# Interface mutations in a nanobody directed at YoeB

The starting nanobody covered a surface of loops and strands on YoeB, a putative mRNA interferase from Enterobacterales. This surface combined a loop rich in histidine and lysine, neighbouring strands bearing tyrosine, valine and lysine, and the C-terminal tail.

Target sequence: MTPRITPEAQADIDFWKQNDPKVKQKIDTLVRDALEHPFQGLGKPEALKHHKPLWSRRITKEHRLVYYIKDDSLIIVSCRYHYVNL

Starting binder sequence: EVQLVESGGGLVQPGRSLTLSCAASGFAVSTNRMGWYRQAPGKQRELVAAIIDDVISYADSVKGRFTISRDNAKNSIYLQMNSLRPEDTALYYCARLVLSGGIYALVWGQGTQVTVSS

In silico complex, binder last:
């Protein structure tokens, strides 16, 4: 499975590289895990029922990794903030 | 200016079909997560169907009966609703998912009413 990063997610990744490398490292770990098993594993994977087909994994209490699967690609949409009611 | 305009709603008998249309302007449907939502009287808006890239999802209650599609040349999405039931009665909204500054927000059209009654 191949990772792909949206422009929005790349901006989030760049923010974490500069401001908190531990969070960046956690993101890398979650992405590797999601590439092997996109719907289970680390970070309490959860389908976003109101925003299908998006999935979420917990980075920290305040931040989520948001992604969806297209064929053999893991598309990373966001990795900053936690979206309540969405 | 970003706009979403739904059409195609109406009053139909159970078991019949309708096609809803959503014309978008100000952005490309092809590069956005688009969805159909509905709100029955006294209920919260709920997801009906969504499309991002070529990935399509449905609510369990409509699987096998409803089909979402996208026409990039017309910058539009559609909802084909077959085997309509009284519980499908709702105001149907086209929505764009926007991701900005840590906010997920849905931008809505004005909605089109679907009423299914015998």
């Amino acid at each position: 499975m191949t990772p792909r990063i949206t422009p929005e997610a790349q901006a989030d990744i760049d923010f974490w590289k500069q401001n908190d490398p531990k969070v960046k490292q956690k993101i890398d770990t979650l992405v590797r895990d999601a590439l092997e098993h996109p719907f289970q594993g680390l970070g309490k994977p959860e389908a976003l029922k109101h925003h299908k087909p998006l999935w979420s994994r917990r980075i920290t209490k305040e931040h989520r990794l948001v992604y969806y699967i297209k064929d053999d690609s893991l598309i990373i949409v966001s990795c900053r903030y936690h979206y309540v009611n969405l | 200016e970003v706009q979403l305009v739904e059409s195609g709603g109406g009053l139909v008998q159970p078991g019949r079909s309708l096609t809803l249309s959503c014309a978008a302007s100000g952005f490309a449907v092809s590069t956005n997560r688009m969805g159909w939502y509905r709100q029955a009287p006294g209920k919260q808006r709920e997801l009906v169907a969504a499309i991002i890239d070529d990935v399509i999802s449905y609510a369990d209650s409509v699987k096998g009966r409803f089909t979402i599609s996208r026409d990039n040349a017309k910058n539009s999405i559609y909802l084909q609703m077959n085997s309509l039931r009284p519980e499908d009665t709702a105001l149907y909204y086209c929505a764009r998912l926007v991701l900005s500054g840590g906010i997920y927000a849905l931008v809505w059209g004005q909605g089109t009413q679907v009423t299914v009654s015998s």

All structures were modelled, so every effect on binding is a prediction rather than a measurement. Numbering is sequential along each chain and follows no antibody scheme. Mutations were made in the binder, each time on the best design so far.

## 1. S57M and Y58W

Compared with the starting design, the binder carrying S57M and Y58W showed a large loss of predicted affinity. In CDR2, S57 had rested against target K52, and the Y58 backbone had hydrogen-bonded to the same lysine. The variant could not be placed reliably. Added bulk may have crowded this spot, but the two mutations were not separated.

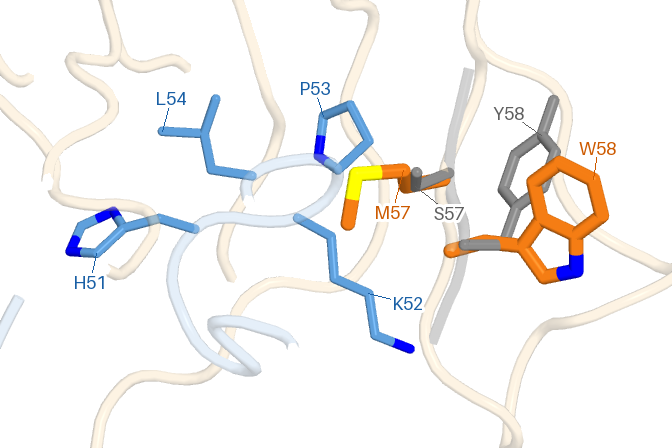
S57M and Y58W laid onto the earlier pose near target H51, K52, P53 and L54, with old side chains gray, new ones orange and target residues blue. Throughout, dashed lines are the polar contacts of just the one model drawn; the text follows the consensus of the predictions, so the two can differ.

## 2. L97N and Y104R

Under L97N and Y104R, computed affinity moved downward. In CDR3, L97 had contacted target H51, while Y104 lay against target V66, Y83 and L86. No dependable binding arrangement emerged, and either polar replacement could have weakened that packing.

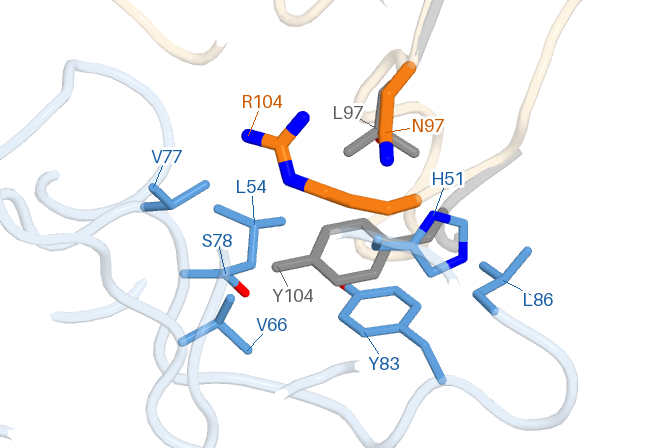
L97N and Y104R laid onto the earlier pose, with target H51, V66, Y83 and L86.

## 3. V55I

With V55I, the binder was predicted to rank far below the starting design. V55 in CDR2 had nestled against target P53, Y68 and K70, whereas the variant's placement was uncertain. Isoleucine adds only a methylene group, which suggests a site with little spare room.

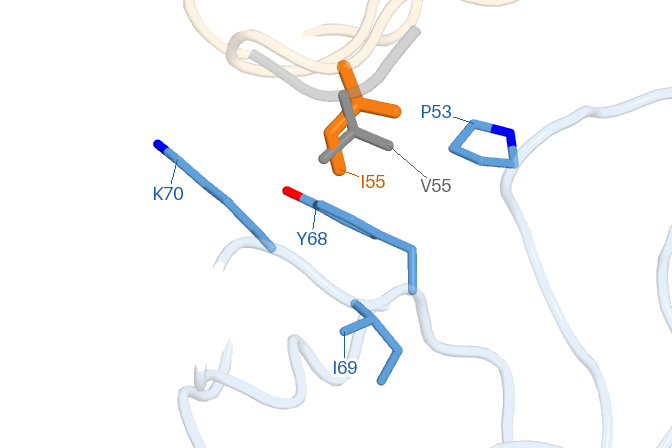
V55I beside target P53, Y68, I69 and K70.

## 4. D53S

With D53S, modelled affinity fell sharply. D53 in CDR2 had hydrogen-bonded to target Y68 and lain against both Y68 and K70. The variant gave no trustworthy complex. Serine, shorter and uncharged, probably suited the tyrosine hydroxyl and nearby positive charge less well.

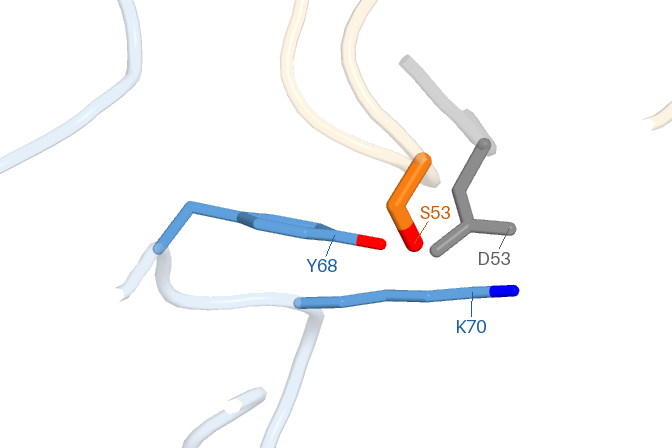
D53S laid onto the earlier pose beside target Y68 and K70.

## 5. G101Y

Predicted binding by the G101Y variant resembled that of the starting design, which was retained. G101 in CDR3 had only grazed target Y81, and the new tyrosine found no lasting partner, so its ring apparently added little. Elsewhere, binder D54 came near the like-charged target D71.

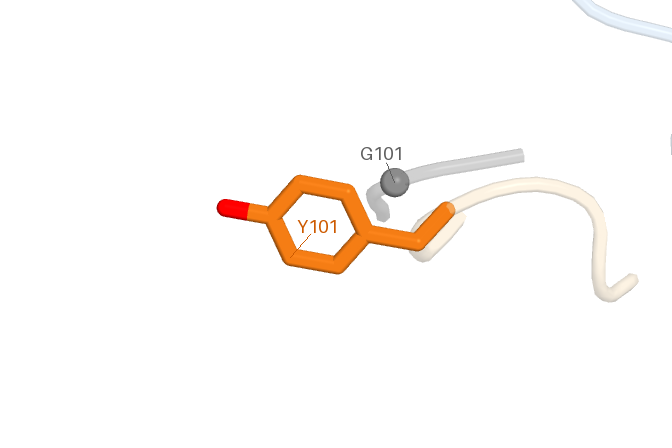
G101Y with the old binder laid onto the new pose and no target residue close enough to draw.

## 6. S57Q

Relative to the starting design, the binder carrying S57Q showed a large loss of expected affinity. S57 had sat against target K52, and the glutamine variant could not be positioned with confidence. As with the variant containing S57M, a longer side chain may not have fitted beside this target loop.

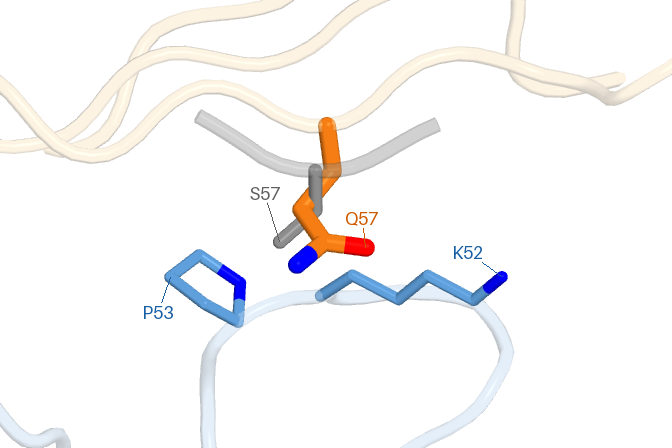
S57Q beside target K52 and P53.

## 7. R33W and A59E

Under R33W and A59E, predicted affinity moved upward, and both mutations were carried forward. R33 in CDR1 had contacted target H51 and hydrogen-bonded to the K52 backbone. W33 preserved these interactions, adding a hydrogen bond to the target H51 backbone and contact with L54. Binder L47 also gained contact with target H50 and H51, and binder S100 with target E8.

A neutral indole plausibly suited this lysine-rich loop better than arginine, offering a broad surface while still donating a hydrogen bond. Binder position 59 made no persistent contact before or after, but neither mutation was tested alone.

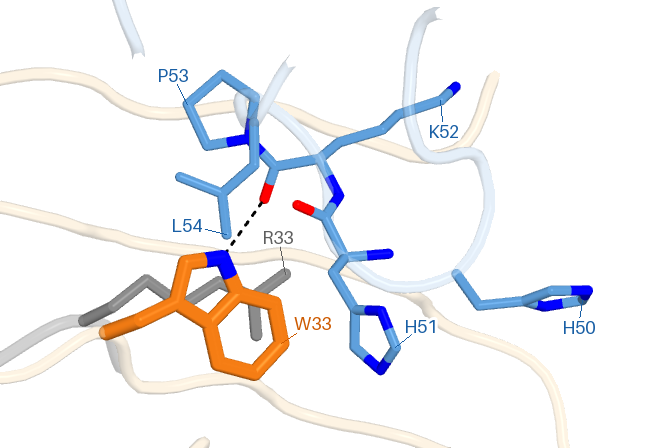
R33W beside the target loop from H50 to L54.

## 8. W33D and Y104L

With W33D and Y104L, the binder was predicted to rank far below the best design so far. W33 had engaged target H51, K52 and L54, and Y104 had lain against target V66, Y81, H82 and Y83. The variant's binding position was unresolved. Losing either aromatic ring could have contributed.

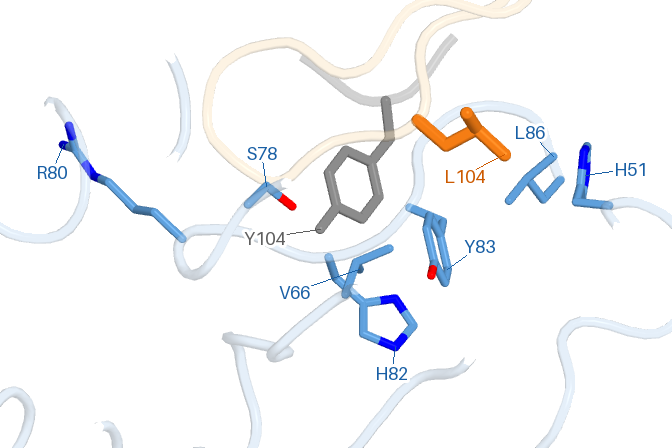
Y104L with target V66, R80, H82, Y83 and L86.

## 9. S100R and Y104L

With S100R and Y104L, computed affinity fell. In CDR3, S100 had touched target E8, but arginine formed no stable contact despite its complementary charge. L104 kept target Y83 and made a backbone-to-backbone hydrogen bond with V84, while losing V66, Y81 and H82. The cost could have come from either site.

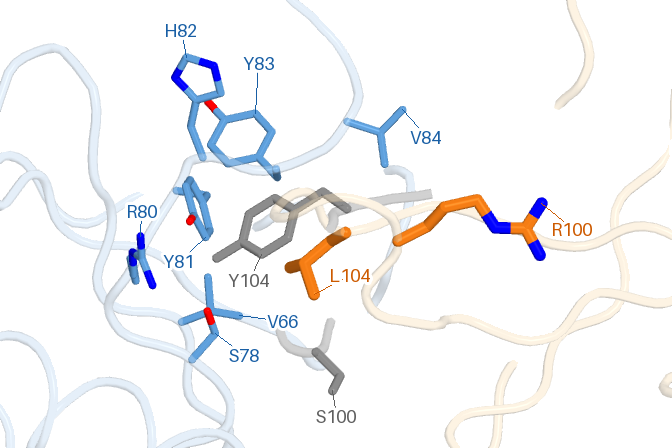
S100R and Y104L with target V66, Y81, H82, Y83 and V84.

## 10. S100G

Predicted binding by the S100G variant surpassed that of the best design so far, and the mutation was kept. Serine's contact with target E8 gave way to glancing contacts with E8, D12, V77 and S78. The gains appeared next door: the binder G101 backbone hydrogen-bonded to the target E8 backbone, and the backbones of G101 and G102 bonded to target D12. Glycine's small size and flexibility probably let CDR3 settle against this helix.

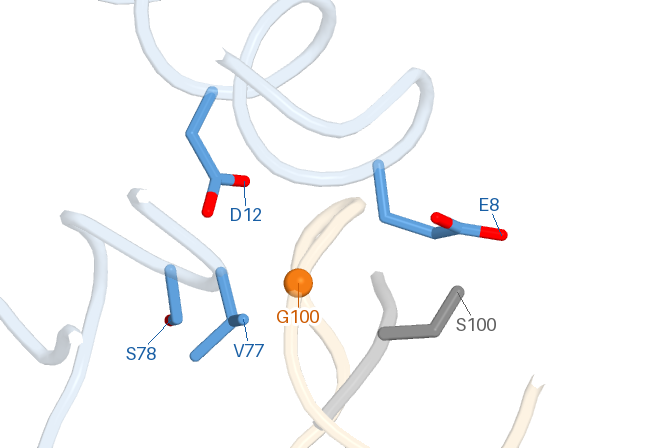
S100G near target E8, D12, V77 and S78.

## 11. G101D

Compared with the best design so far, the binder carrying G101D showed a loss of modelled affinity. The G101 backbone had bonded to target E8 and D12, whereas aspartate only brushed E8. Repulsion from these acidic residues, or reduced flexibility, may explain this. Tyrosine had been tolerated here, but before those bonds existed.

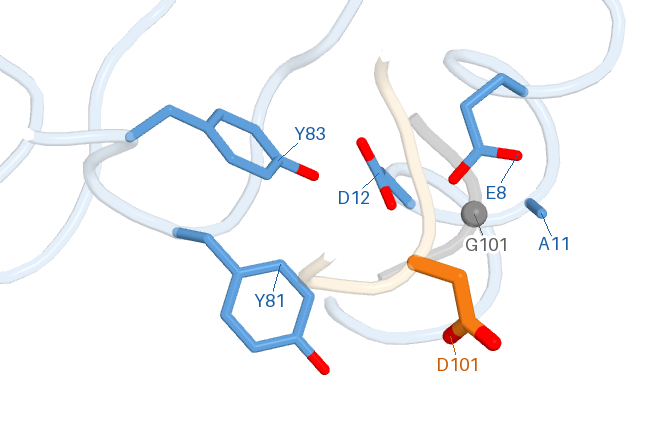
G101D near target E8, A11 and D12.

## 12. Y104N

Under Y104N, expected affinity moved upward, and the mutation was carried forward. Tyrosine had leaned on target H82 and Y83, while asparagine hydrogen-bonded to the backbone of target R80 and H82. A compact amide apparently matched the exposed backbone of this loop better than the ring had matched its side chains.

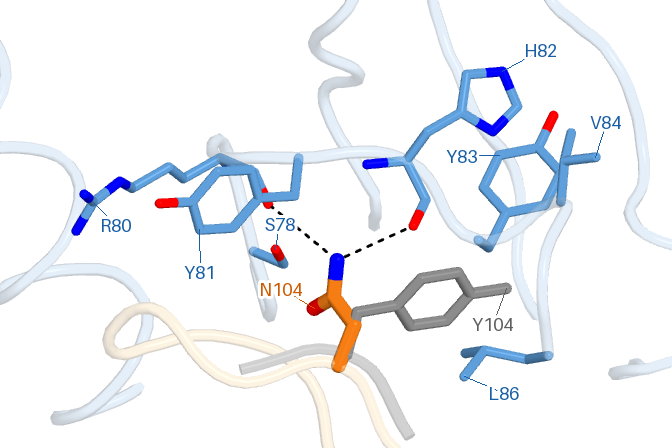
Y104N beside target R80, Y81, H82 and Y83.

## 13. A105M

With A105M, the binder was predicted to rank alongside the best design so far, and the mutation was not kept. Both alanine and methionine at this CDR3 position only skimmed target L86, consistent with a peripheral site.

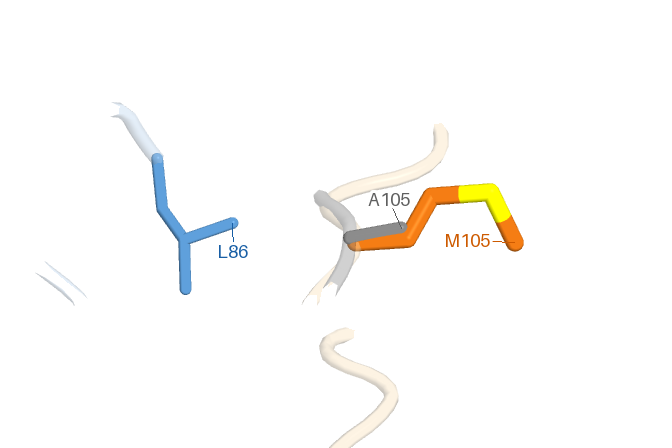
A105M beside target L86.

## 14. N104M

With N104M, predicted affinity fell. Methionine contacted target Y83 but could not replace asparagine's hydrogen bonds to target R80 and H82. Although binder L106 gained contact with target H51, the bonds from binder G101 to target E8 and from G102 to target D12 disappeared. N104 may therefore have helped hold the neighbouring glycines in place.

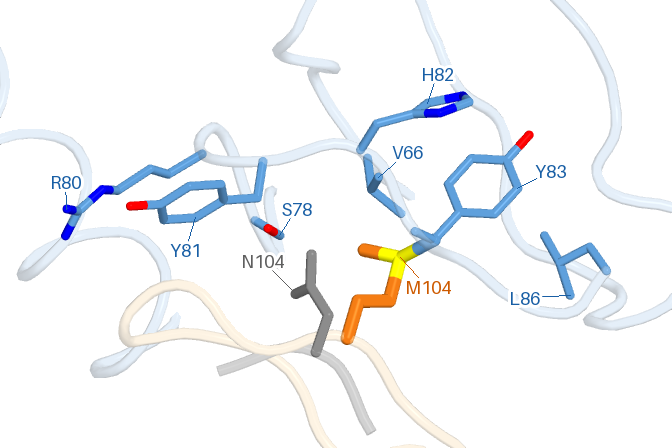
N104M beside target R80, Y81, H82 and Y83.

## 15. D53W and Y58Q

Computed binding by the variant with D53W and Y58Q trailed far behind that of the best design so far. D53 had supplied a hydrogen bond to target Y68 and a salt bridge to K70, whereas tryptophan scarcely reached Y68. Binder position 58 lost its faint contact with target K52. A new salt bridge from binder E59 to target K52 did not compensate. Given the D53S result, losing the carboxylate was a likely contributor, though Y58Q was not isolated.

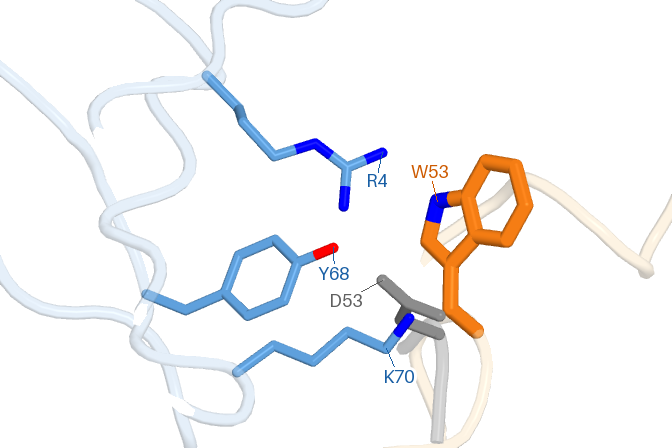
D53W with target R4, Y68 and K70.

## 16. A50K

Relative to the best design so far, the binder carrying A50K showed a large loss of predicted affinity. A50 in CDR2 had been just within reach of target K52. No reliable complex was obtained, but a long, positive side chain could have both crowded and repelled that lysine.

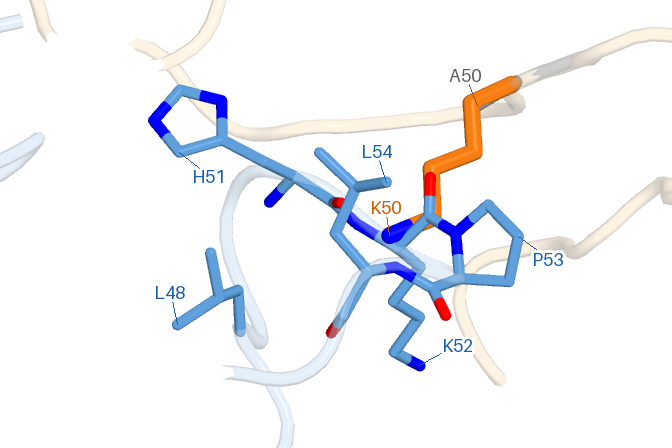
A50K laid onto the earlier pose near target H51, K52, P53 and L54.

## 17. I52M and S57Y

Under I52M and S57Y, modelled affinity moved steeply downward. In CDR2, I52 had fitted against target P53 and Y68, and S57 against target K52. The new contacts could not be established. The loss matched earlier enlargements at position 57, although I52M may also have contributed.

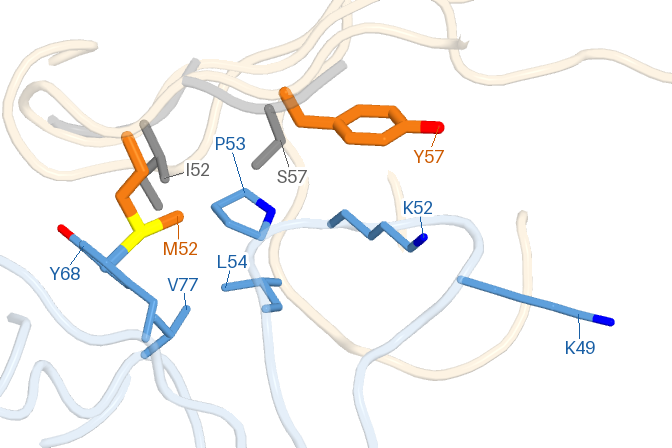
I52M and S57Y with target K52, P53, L54 and Y68.

## Final design and target preferences

The best design overall carried R33W, A59E, S100G and Y104N. It was predicted to bind far better than the starting design, with a confidently modelled interface.

Final binder sequence: EVQLVESGGGLVQPGRSLTLSCAASGFAVSTNWMGWYRQAPGKQRELVAAIIDDVISYEDSVKGRFTISRDNAKNSIYLQMNSLRPEDTALYYCARLVLGGGINALVWGQGTQVTVSS

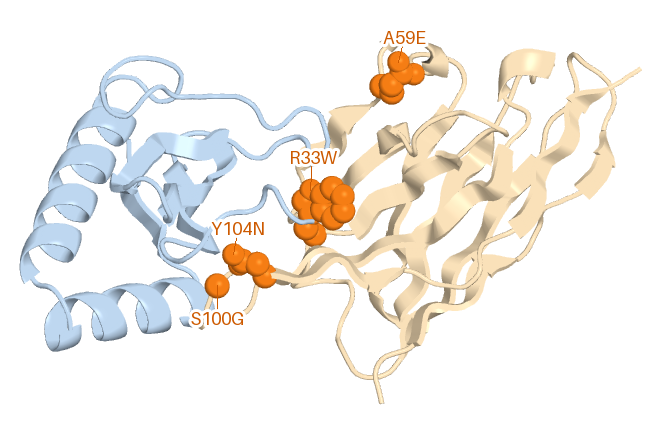
The final complex, with the target pale blue, the binder pale orange and side chains that differ from the start as orange spheres.

At the target's H50–L54 loop, the predictions favored binder W33, introduced together with E59, for aromatic packing and backbone hydrogen bonding. Binder Y37, L47 and L97 supported this contact. Around target P53, Y68 and K70, they favored the original CDR2 contacts: snug aliphatic residues at 52 and 55, and aspartate at 53, joined by D54 in pairing with target K70. Binder positions 50 and 57 did best left small beside target K52.

In CDR3, the predictions favored glycine at 100, with the G101 and G102 backbones meeting the target helix, and asparagine at 104 for bonding to the target backbone. They argued against enlarging binder positions 50, 55 or 57, removing the carboxylate at 53, placing an acid at 101, or exchanging the amide at 104 for a nonpolar side chain.